The target is a nuclear transport factor 2 family protein from Nocardia.

Target sequence: MRTISPVLTAWRTGGTDALAATVADSVVFSSPVTDYRGREAALHILATIGEVIEDPTLIEQQKSETTTFSRFVASLGGEELHGILHEERDPTGRLVHITLFLRPFAVLRTAIAAMRTRLERSLPPARPE

Starting antibody Fv, with VH and VL each numbered sequentially: VH: QVQLQESGPGLVKPSETLSLTCTVSGFKVDIHALHWVRQAPGKGLEWLGVIYSRRTTYYNTPFTSRLTISVDTSKNQFSLKLSSVTAADTAVYYCAREKRDAFLHWGQGTLVTVSS VL: EIVLTQSPDFQSVTPKEKVTITCRASQSVDYYLHWYQQKPDQSPKLLIKHISTLESGIPSRFSGSGSGTDFTLTINSLEAEDAATYYCQQALGVLRTFGQGTKLEIK

Modelled complex:
Amino acid sequence: MRTISPVLTAWRTGGTDALAATVADSVVFSSPVTDYRGREAALHILATIGEVIEDPTLIEQQKSETTTFSRFVASLGGEELHGILHEERDPTGRLVHITLFLRPFAVLRTAIAAMRTRLERSLPPARPE
Amino acid sequence: QVQLQESGPGLVKPSETLSLTCTVSGFKVDIHALHWVRQAPGKGLEWLGVIYSRRTTYYNTPFTSRLTISVDTSKNQFSLKLSSVTAADTAVYYCAREKRDAFLHWGQGTLVTVSS
Amino acid sequence: EIVLTQSPDFQSVTPKEKVTITCRASQSVDYYLHWYQQKPDQSPKLLIKHISTLESGIPSRFSGSGSGTDFTLTINSLEAEDAATYYCQQALGVLRTFGQGTKLEIK
């Protein structure tokens, strides 16, 4: 069975268990702003994006043996947000690099602000250092 | 708190255009994907189409030439127009709001009868 | 077009029984399979989303399972109020389809 996109599925279903099982420990998430390295950071940011965008829906997809490009549409505050997810897998099928492209810029700026607010409110680690 | 309500004429003559409006409250019409679904008497649910935000639409294949879905953000409404109707278009028409790709909220439905 | 075929079309059931309704898709719909309940003269109501996730407020006697092309809605210990028509829906992409429906009546 072919999975359309583990990241897009997590956003559409609201559940991250399948995504968590699919990403490599060394995964890198390249957001429109910066890179997040490692499983915990990548999953946290990806889950937070899923809280910010509304109704992400697949429009079209292209696949190779190790990569998937998924074009999707979503909403943020009444404006359309369009994106592409590029998902790269290692030979065992685990996600090693996820890149998110978003447009238009005005809506992306709003998304970045919403992300910052949520990340500042995230629960602190059990033991801060 | 979220409510959707269909309105429009209950009787439409063959060959004319069926026109319905869905008035929503508890959310803004341009934030979520909004759908039209119909159900002929005694039959199952038939998906008609969707509008994202205020302009991007996708229609079920049999309806691509006859169906228009649009949004009026100032009135917080979205609408359906189905042209060249026949008796086969007699149905209860529902509007629905998508959330996480499922239809979480539905209007109460309005019966439209196509008859001479 | 993705066709969803439900089975059975109709079933007469006794309270307290376990009821199973199936939905088969003509191609894989991944996790994008939902179930709706429609009582007579009412709008459809979302029961289960994404195969197995119970919507808030839905009794725990309802459950969903399956994968890919074969899906099942189960009502464990049927109540009289569960008499209704049940529809599966696929949401793989922007185009949606519903199954033809399964009507449950109380004996």

All structures and binding outcomes here come from prediction rather than measurement.

## Candidate 1: VL D30N and V94N

In the starting design, our first reference, VL D30 hydrogen-bonds to the backbone of target I4, and VL V94 rests against target T57. Turning both into asparagine is predicted to be very harmful, leaving no reliable placement on the target. Losing a charged acceptor or a nonpolar contact could be responsible, and neither change is kept.

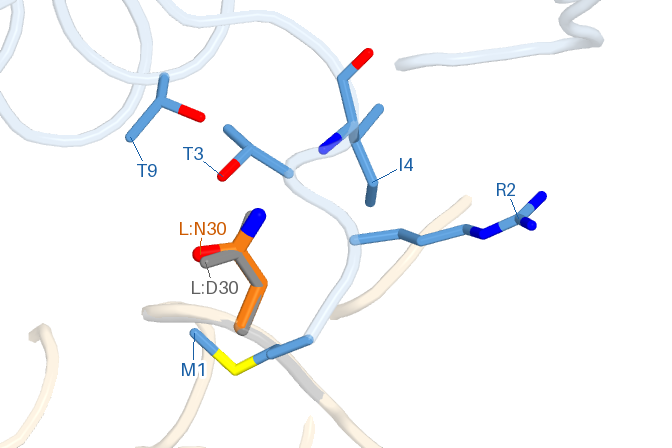
VL D30N laid onto the reference pose near target T3, I4 and T9, with the old side chain gray, the new one orange and target residues blue. Each close-up shows one of several predicted models, with close polar atoms joined by dashes; only those that persist from model to model count as bonds in the text.

## Candidate 2: VH D30G and Y52F

VH D30 in CDR-H1 lies against target G78, while VH Y52 in CDR-H2 covers target strand residues T57 and V73 and hydrogen-bonds to the threonine. Predicted binding is stronger, and this becomes the reference. The phenylalanine keeps the ring contacts, and the glycine only grazes target G78. Elsewhere, VH Y58 reaches target I59 and VL D30 bonds to target T3. Either change could account for the gain.

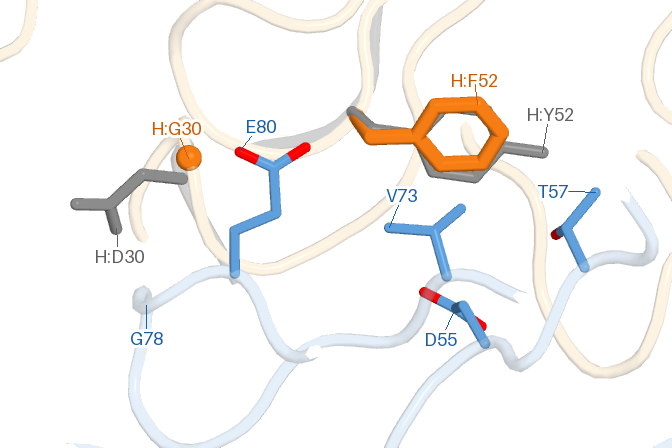
VH Y52F and D30G with target T57, V73 and G78.

## Candidate 3: VH I31P and H32E, VL H50D

VH I31 touches target G78 and bonds through its backbone to target S75. VH H32 hydrogen-bonds to target D55, and VL H50 leans on target T13. Together the changes are predicted to weaken binding greatly, with no convincing complex, so the reference stands. Proline may distort the loop and glutamate may repel target D55, but the three effects cannot be separated.

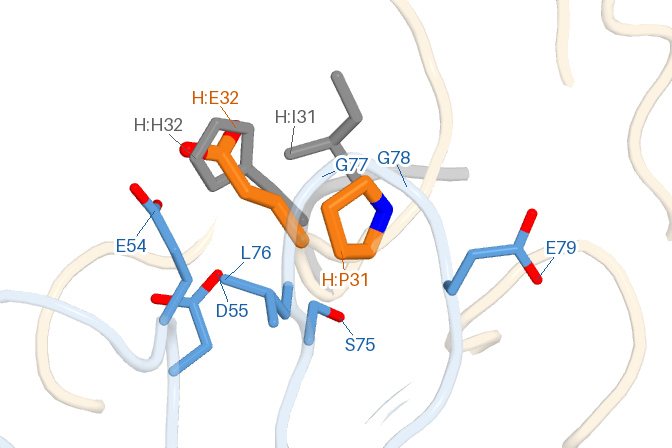
VH I31P and H32E laid onto the reference pose beside target E54, D55, S75 and G78.

## Candidate 4: VH S53G

VH S53 in CDR-H2 sits against target E80. Removing its side chain is computed to be favorable, giving a new reference. The glycine backbone bonds to target S75, the VH R54 backbone bonds to target E80, and VH F52 reaches target A74. Less bulk probably lets this loop settle against the strands, outweighing the hydrogen bonds that VH I31 and H32 lose.

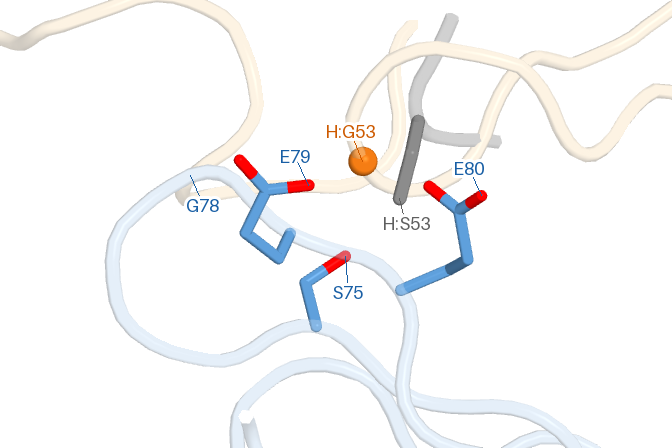
VH S53G among target S75, G78, E79 and E80.

## Candidate 5: VH R100M

VH R100 in CDR-H3 hydrogen-bonds to the backbone of target W11 and touches target G14, at the end of a helix. With methionine, predicted binding is much weaker and the docking becomes uncertain, so arginine stays. Methionine has length but no flat, hydrogen-bonding end, which this site may prefer.

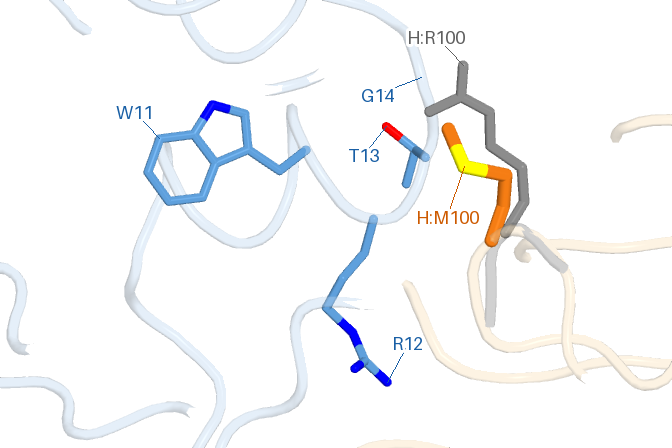
VH R100M beside target W11 through G14.

## Candidate 6: VH R100Q and D101L, VL Y31F

VH R100 engages target W11 and G14, VH D101 forms a salt bridge with target R12, and VL Y31 brushes target T3 and T9. The set is computed to be strongly unfavorable and is dropped. No dependable complex emerges. Removing both CDR-H3 charges is a plausible cause, although no change is isolated.

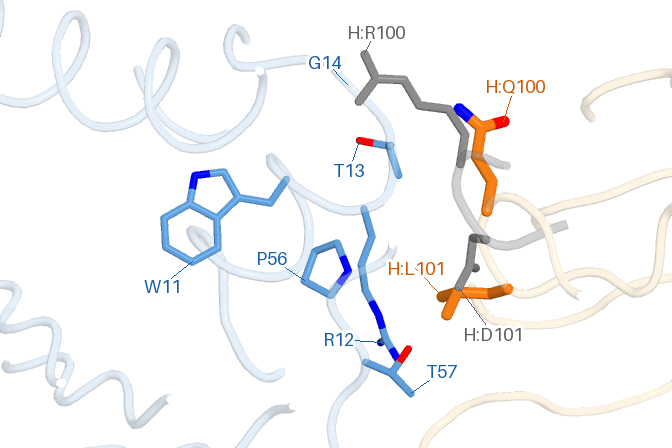
VH R100Q and D101L near target W11, R12 and G14.

## Candidate 7: VL H50E

VL H50 in CDR-L2 contacts target T13 on the helix. Glutamate is predicted to weaken binding sharply, and the reference is unchanged. There is no trustworthy pose to inspect, but a carboxylate is probably a poor substitute for a ring against threonine, since it is costly to shield from water.

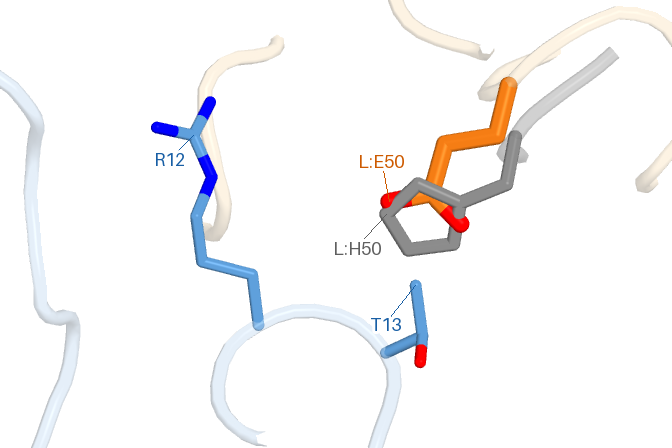
VL H50E next to target R12 and T13.

## Candidate 8: VL Y32F

VL Y32 in CDR-L1 hydrogen-bonds to target T9 and lies along target R12. Removing its hydroxyl is predicted to be harmful, so the change is set aside. The ring touches both residues, but the hydrogen bond is gone, and VH H32, F52 and R100 lose packing contacts. In this background the hydroxyl may help seat the Fv.

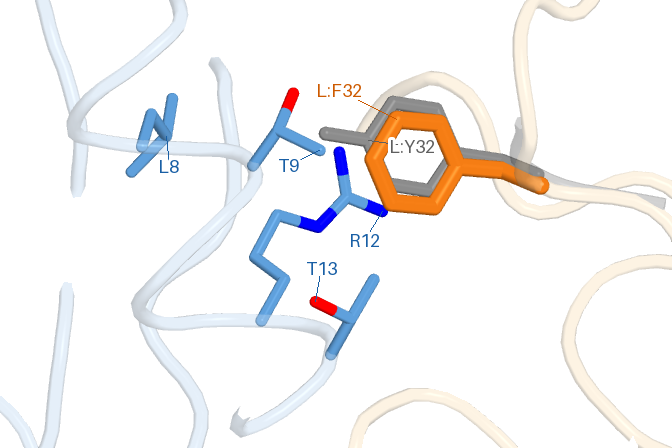
VL Y32F against target T9 and R12.

## Candidate 9: VL A91Y and V94L

In CDR-L3, the VL A91 backbone bonds to target R12, while VL V94 touches target T57 and pairs backbone to backbone with target L58. Enlarging both makes predicted binding far weaker, with no credible docking, and neither is retained. Extra bulk at either position may push those backbone partners apart.

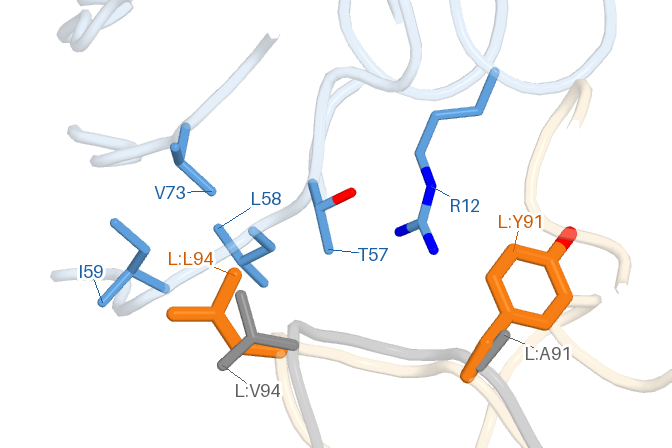
VL V94L and A91Y laid onto the reference pose near target R12, T57 and L58.

## Candidate 10: VH I31D

VH I31 now only skims target E54, D55, S75, G77 and G78. Aspartate is predicted to be helpful and joins the reference. It hydrogen-bonds to the backbone of target G78, so the likely gain is a defined polar contact where a nonpolar side chain was doing little.

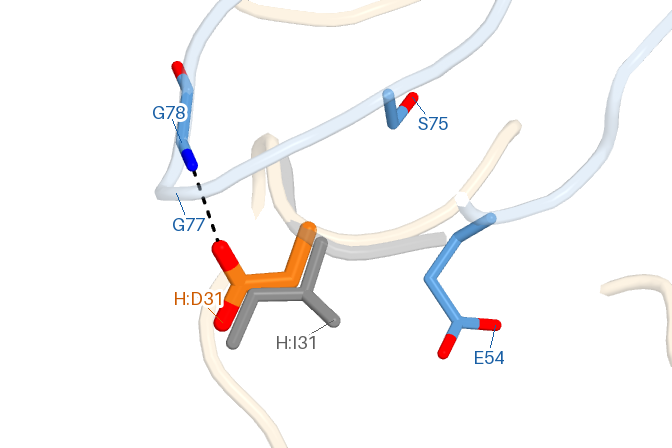
VH I31D with target E54, S75, G77 and G78.

## Candidate 11: VH H32Q and D101Y, VL H50Y

VH H32 rests on target E54, VH D101 pairs with target R12, and VL H50 meets target T13. These changes are predicted to be severely harmful, and the reference stays. No well-defined complex forms. The lost salt bridge is a natural suspect, though the other changes may contribute.

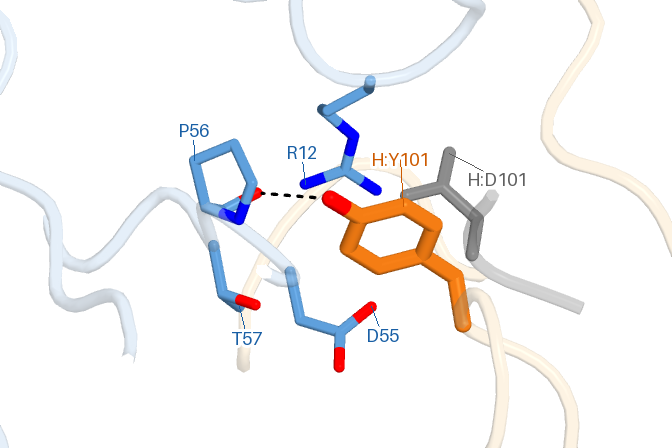
VH D101Y near target R12, D55 and T57.

## Candidate 12: VH F52Y

VH F52 covers target T57, V73 and A74, and this change restores its starting hydroxyl. It is predicted to be harmless but no improvement, so phenylalanine remains. Tyrosine keeps the packing and regains the hydrogen bond to target T57, which perhaps only repays the cost of taking the hydroxyl out of water.

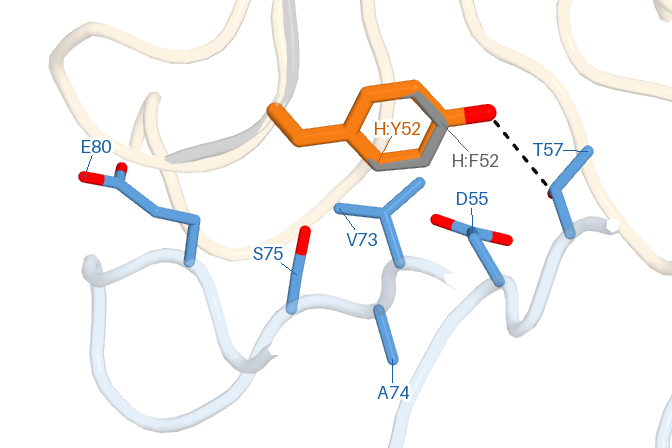
VH F52Y over target T57, V73 and A74.

## Candidate 13: VH G53V, R100G and D101G

VH G53 lightly contacts target S75 and G78 through E80, while VH R100 and D101 hold target W11, R12 and G14. The combination is computed to be highly unfavorable and is discarded, with no reliable pose. Valine may crowd CDR-H2, and the glycines strip CDR-H3 of contacting side chains and probably loosen it.

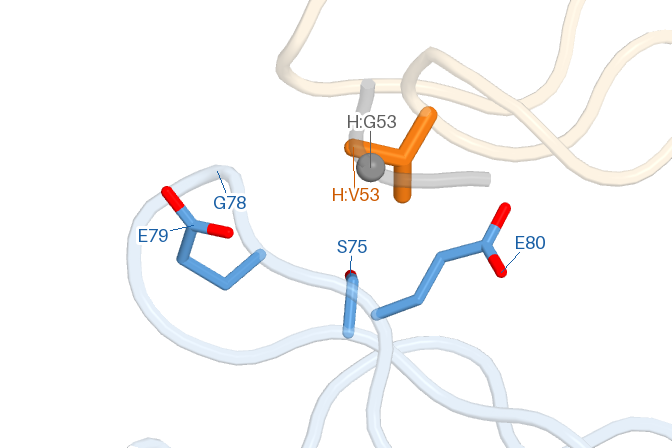
VH G53V facing target S75, G78, E79 and E80.

## Candidate 14: VH F52M

A flexible chain replaces the VH F52 ring that spans target T57, V73 and A74. Predicted binding is weaker, and the reference holds. Of those partners methionine keeps only V73, and new contacts from VL Y32 and V94 do not compensate. A broad ring seems to cover this strand surface better.

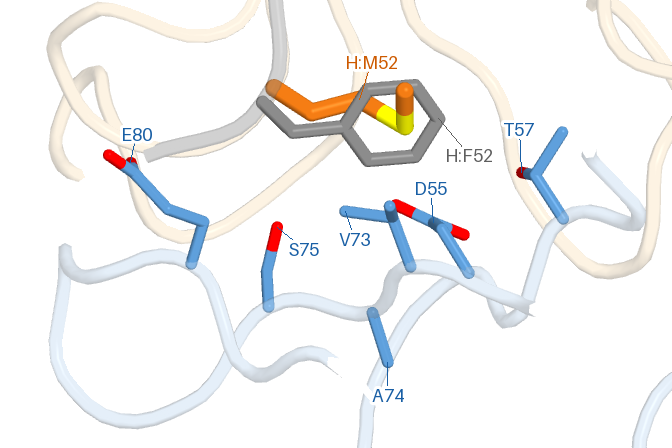
VH F52M beside target T57, V73 and A74.

## Candidate 15: VH F52W and R100Y

VH F52 lies on target T57, V73 and A74, and VH R100 meets target W11 and G14. Predicted binding is essentially unchanged, so the pair is not adopted. Tryptophan extends the packing to target S75 and bonds to the target D55 backbone. Tyrosine gives up the bond to target W11 but lies along target R12, T13 and G14. Both changes may be neutral, or a gain may offset a loss.

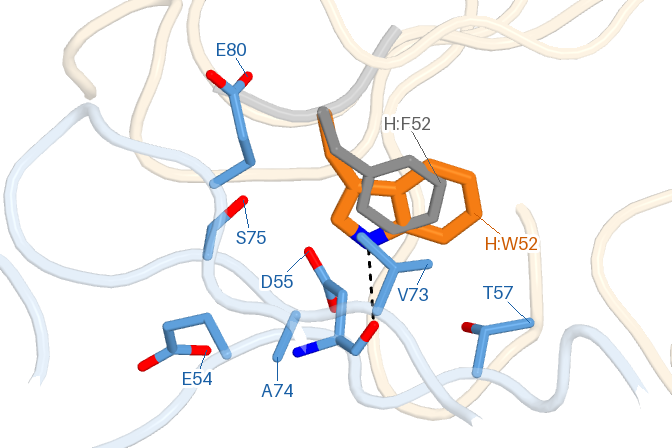
VH F52W with target D55, T57, V73, A74 and S75.

## Candidate 16: VL Y31M, Y32F and G93R

VL Y31 now contacts target M1, T3 and T9. VL Y32 bonds to target T9 and lies against it and target R12, while VL G93 just reaches target R12, T57 and L58. The trio is predicted to strengthen binding and becomes the reference.

The methionine meets target T13, the phenylalanine keeps the ring contacts, and the arginine rests on target L58. VH T56 also bonds to target H82, and VL V94 reaches target I59. Since VL Y32F alone is predicted to be harmful, the benefit probably comes from one or both companions, or from the changed setting.

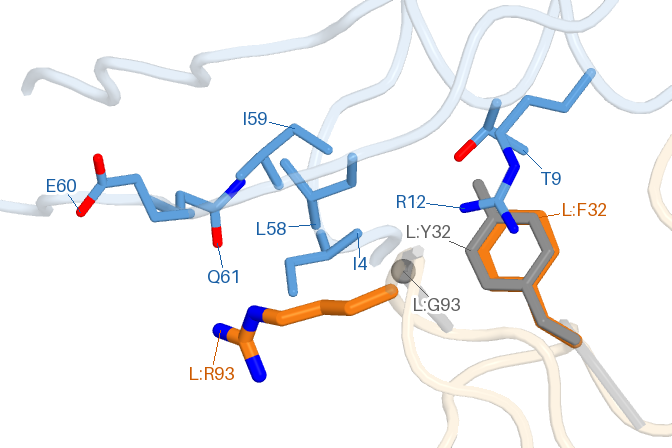
VL Y32F and G93R near target T9, R12 and L58.

## What the predictions favor

Candidate 16 is the best design overall, with far stronger predicted binding than the start. It carries VH D30G, I31D, Y52F and S53G, and VL Y31M, Y32F and G93R.

Its sequence: VH: QVQLQESGPGLVKPSETLSLTCTVSGFKVGDHALHWVRQAPGKGLEWLGVIFGRRTTYYNTPFTSRLTISVDTSKNQFSLKLSSVTAADTAVYYCAREKRDAFLHWGQGTLVTVSS VL: EIVLTQSPDFQSVTPKEKVTITCRASQSVDMFLHWYQQKPDQSPKLLIKHISTLESGIPSRFSGSGSGTDFTLTINSLEAEDAATYYCQQALRVLRTFGQGTKLEIK

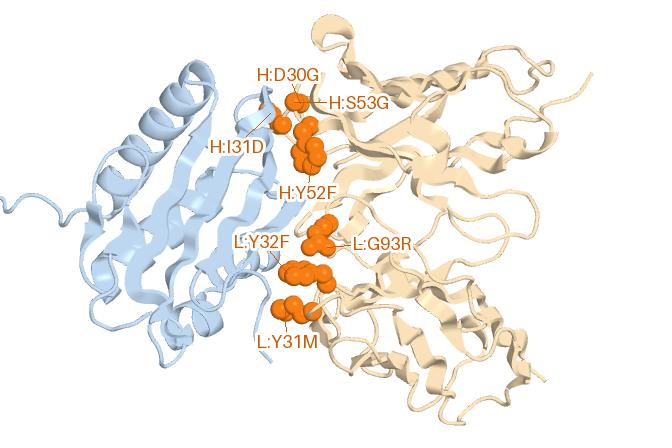
The whole final complex, with the target pale blue, the binder pale orange and side chains that differ from the start as orange spheres.

On the helix, the predictions favor surrounding target R12 with an acid at VH 101, a ring at VL 32 and backbone hydrogen bonds from VL 91 and 92. Compared alone, tyrosine beats phenylalanine at VL 32. Histidine suits VL 50 and arginine suits VH 100, where tyrosine is tolerated alongside VH F52W.

On the strands and their adjoining loop, they favor an aromatic at VH 52, glycine at VH 53, and aspartate at VH 31 to meet the backbone of target G78. Valine at VL 94 adds packing and a backbone pairing with target L58.

The clearest things to avoid are methionine at VH 52 or 100 and glutamate at VL 50. Replacing VH H32, VH D101 or VL D30, or enlarging VH 53, VL 91 or VL 94, also looks risky, although that evidence comes only from combined changes.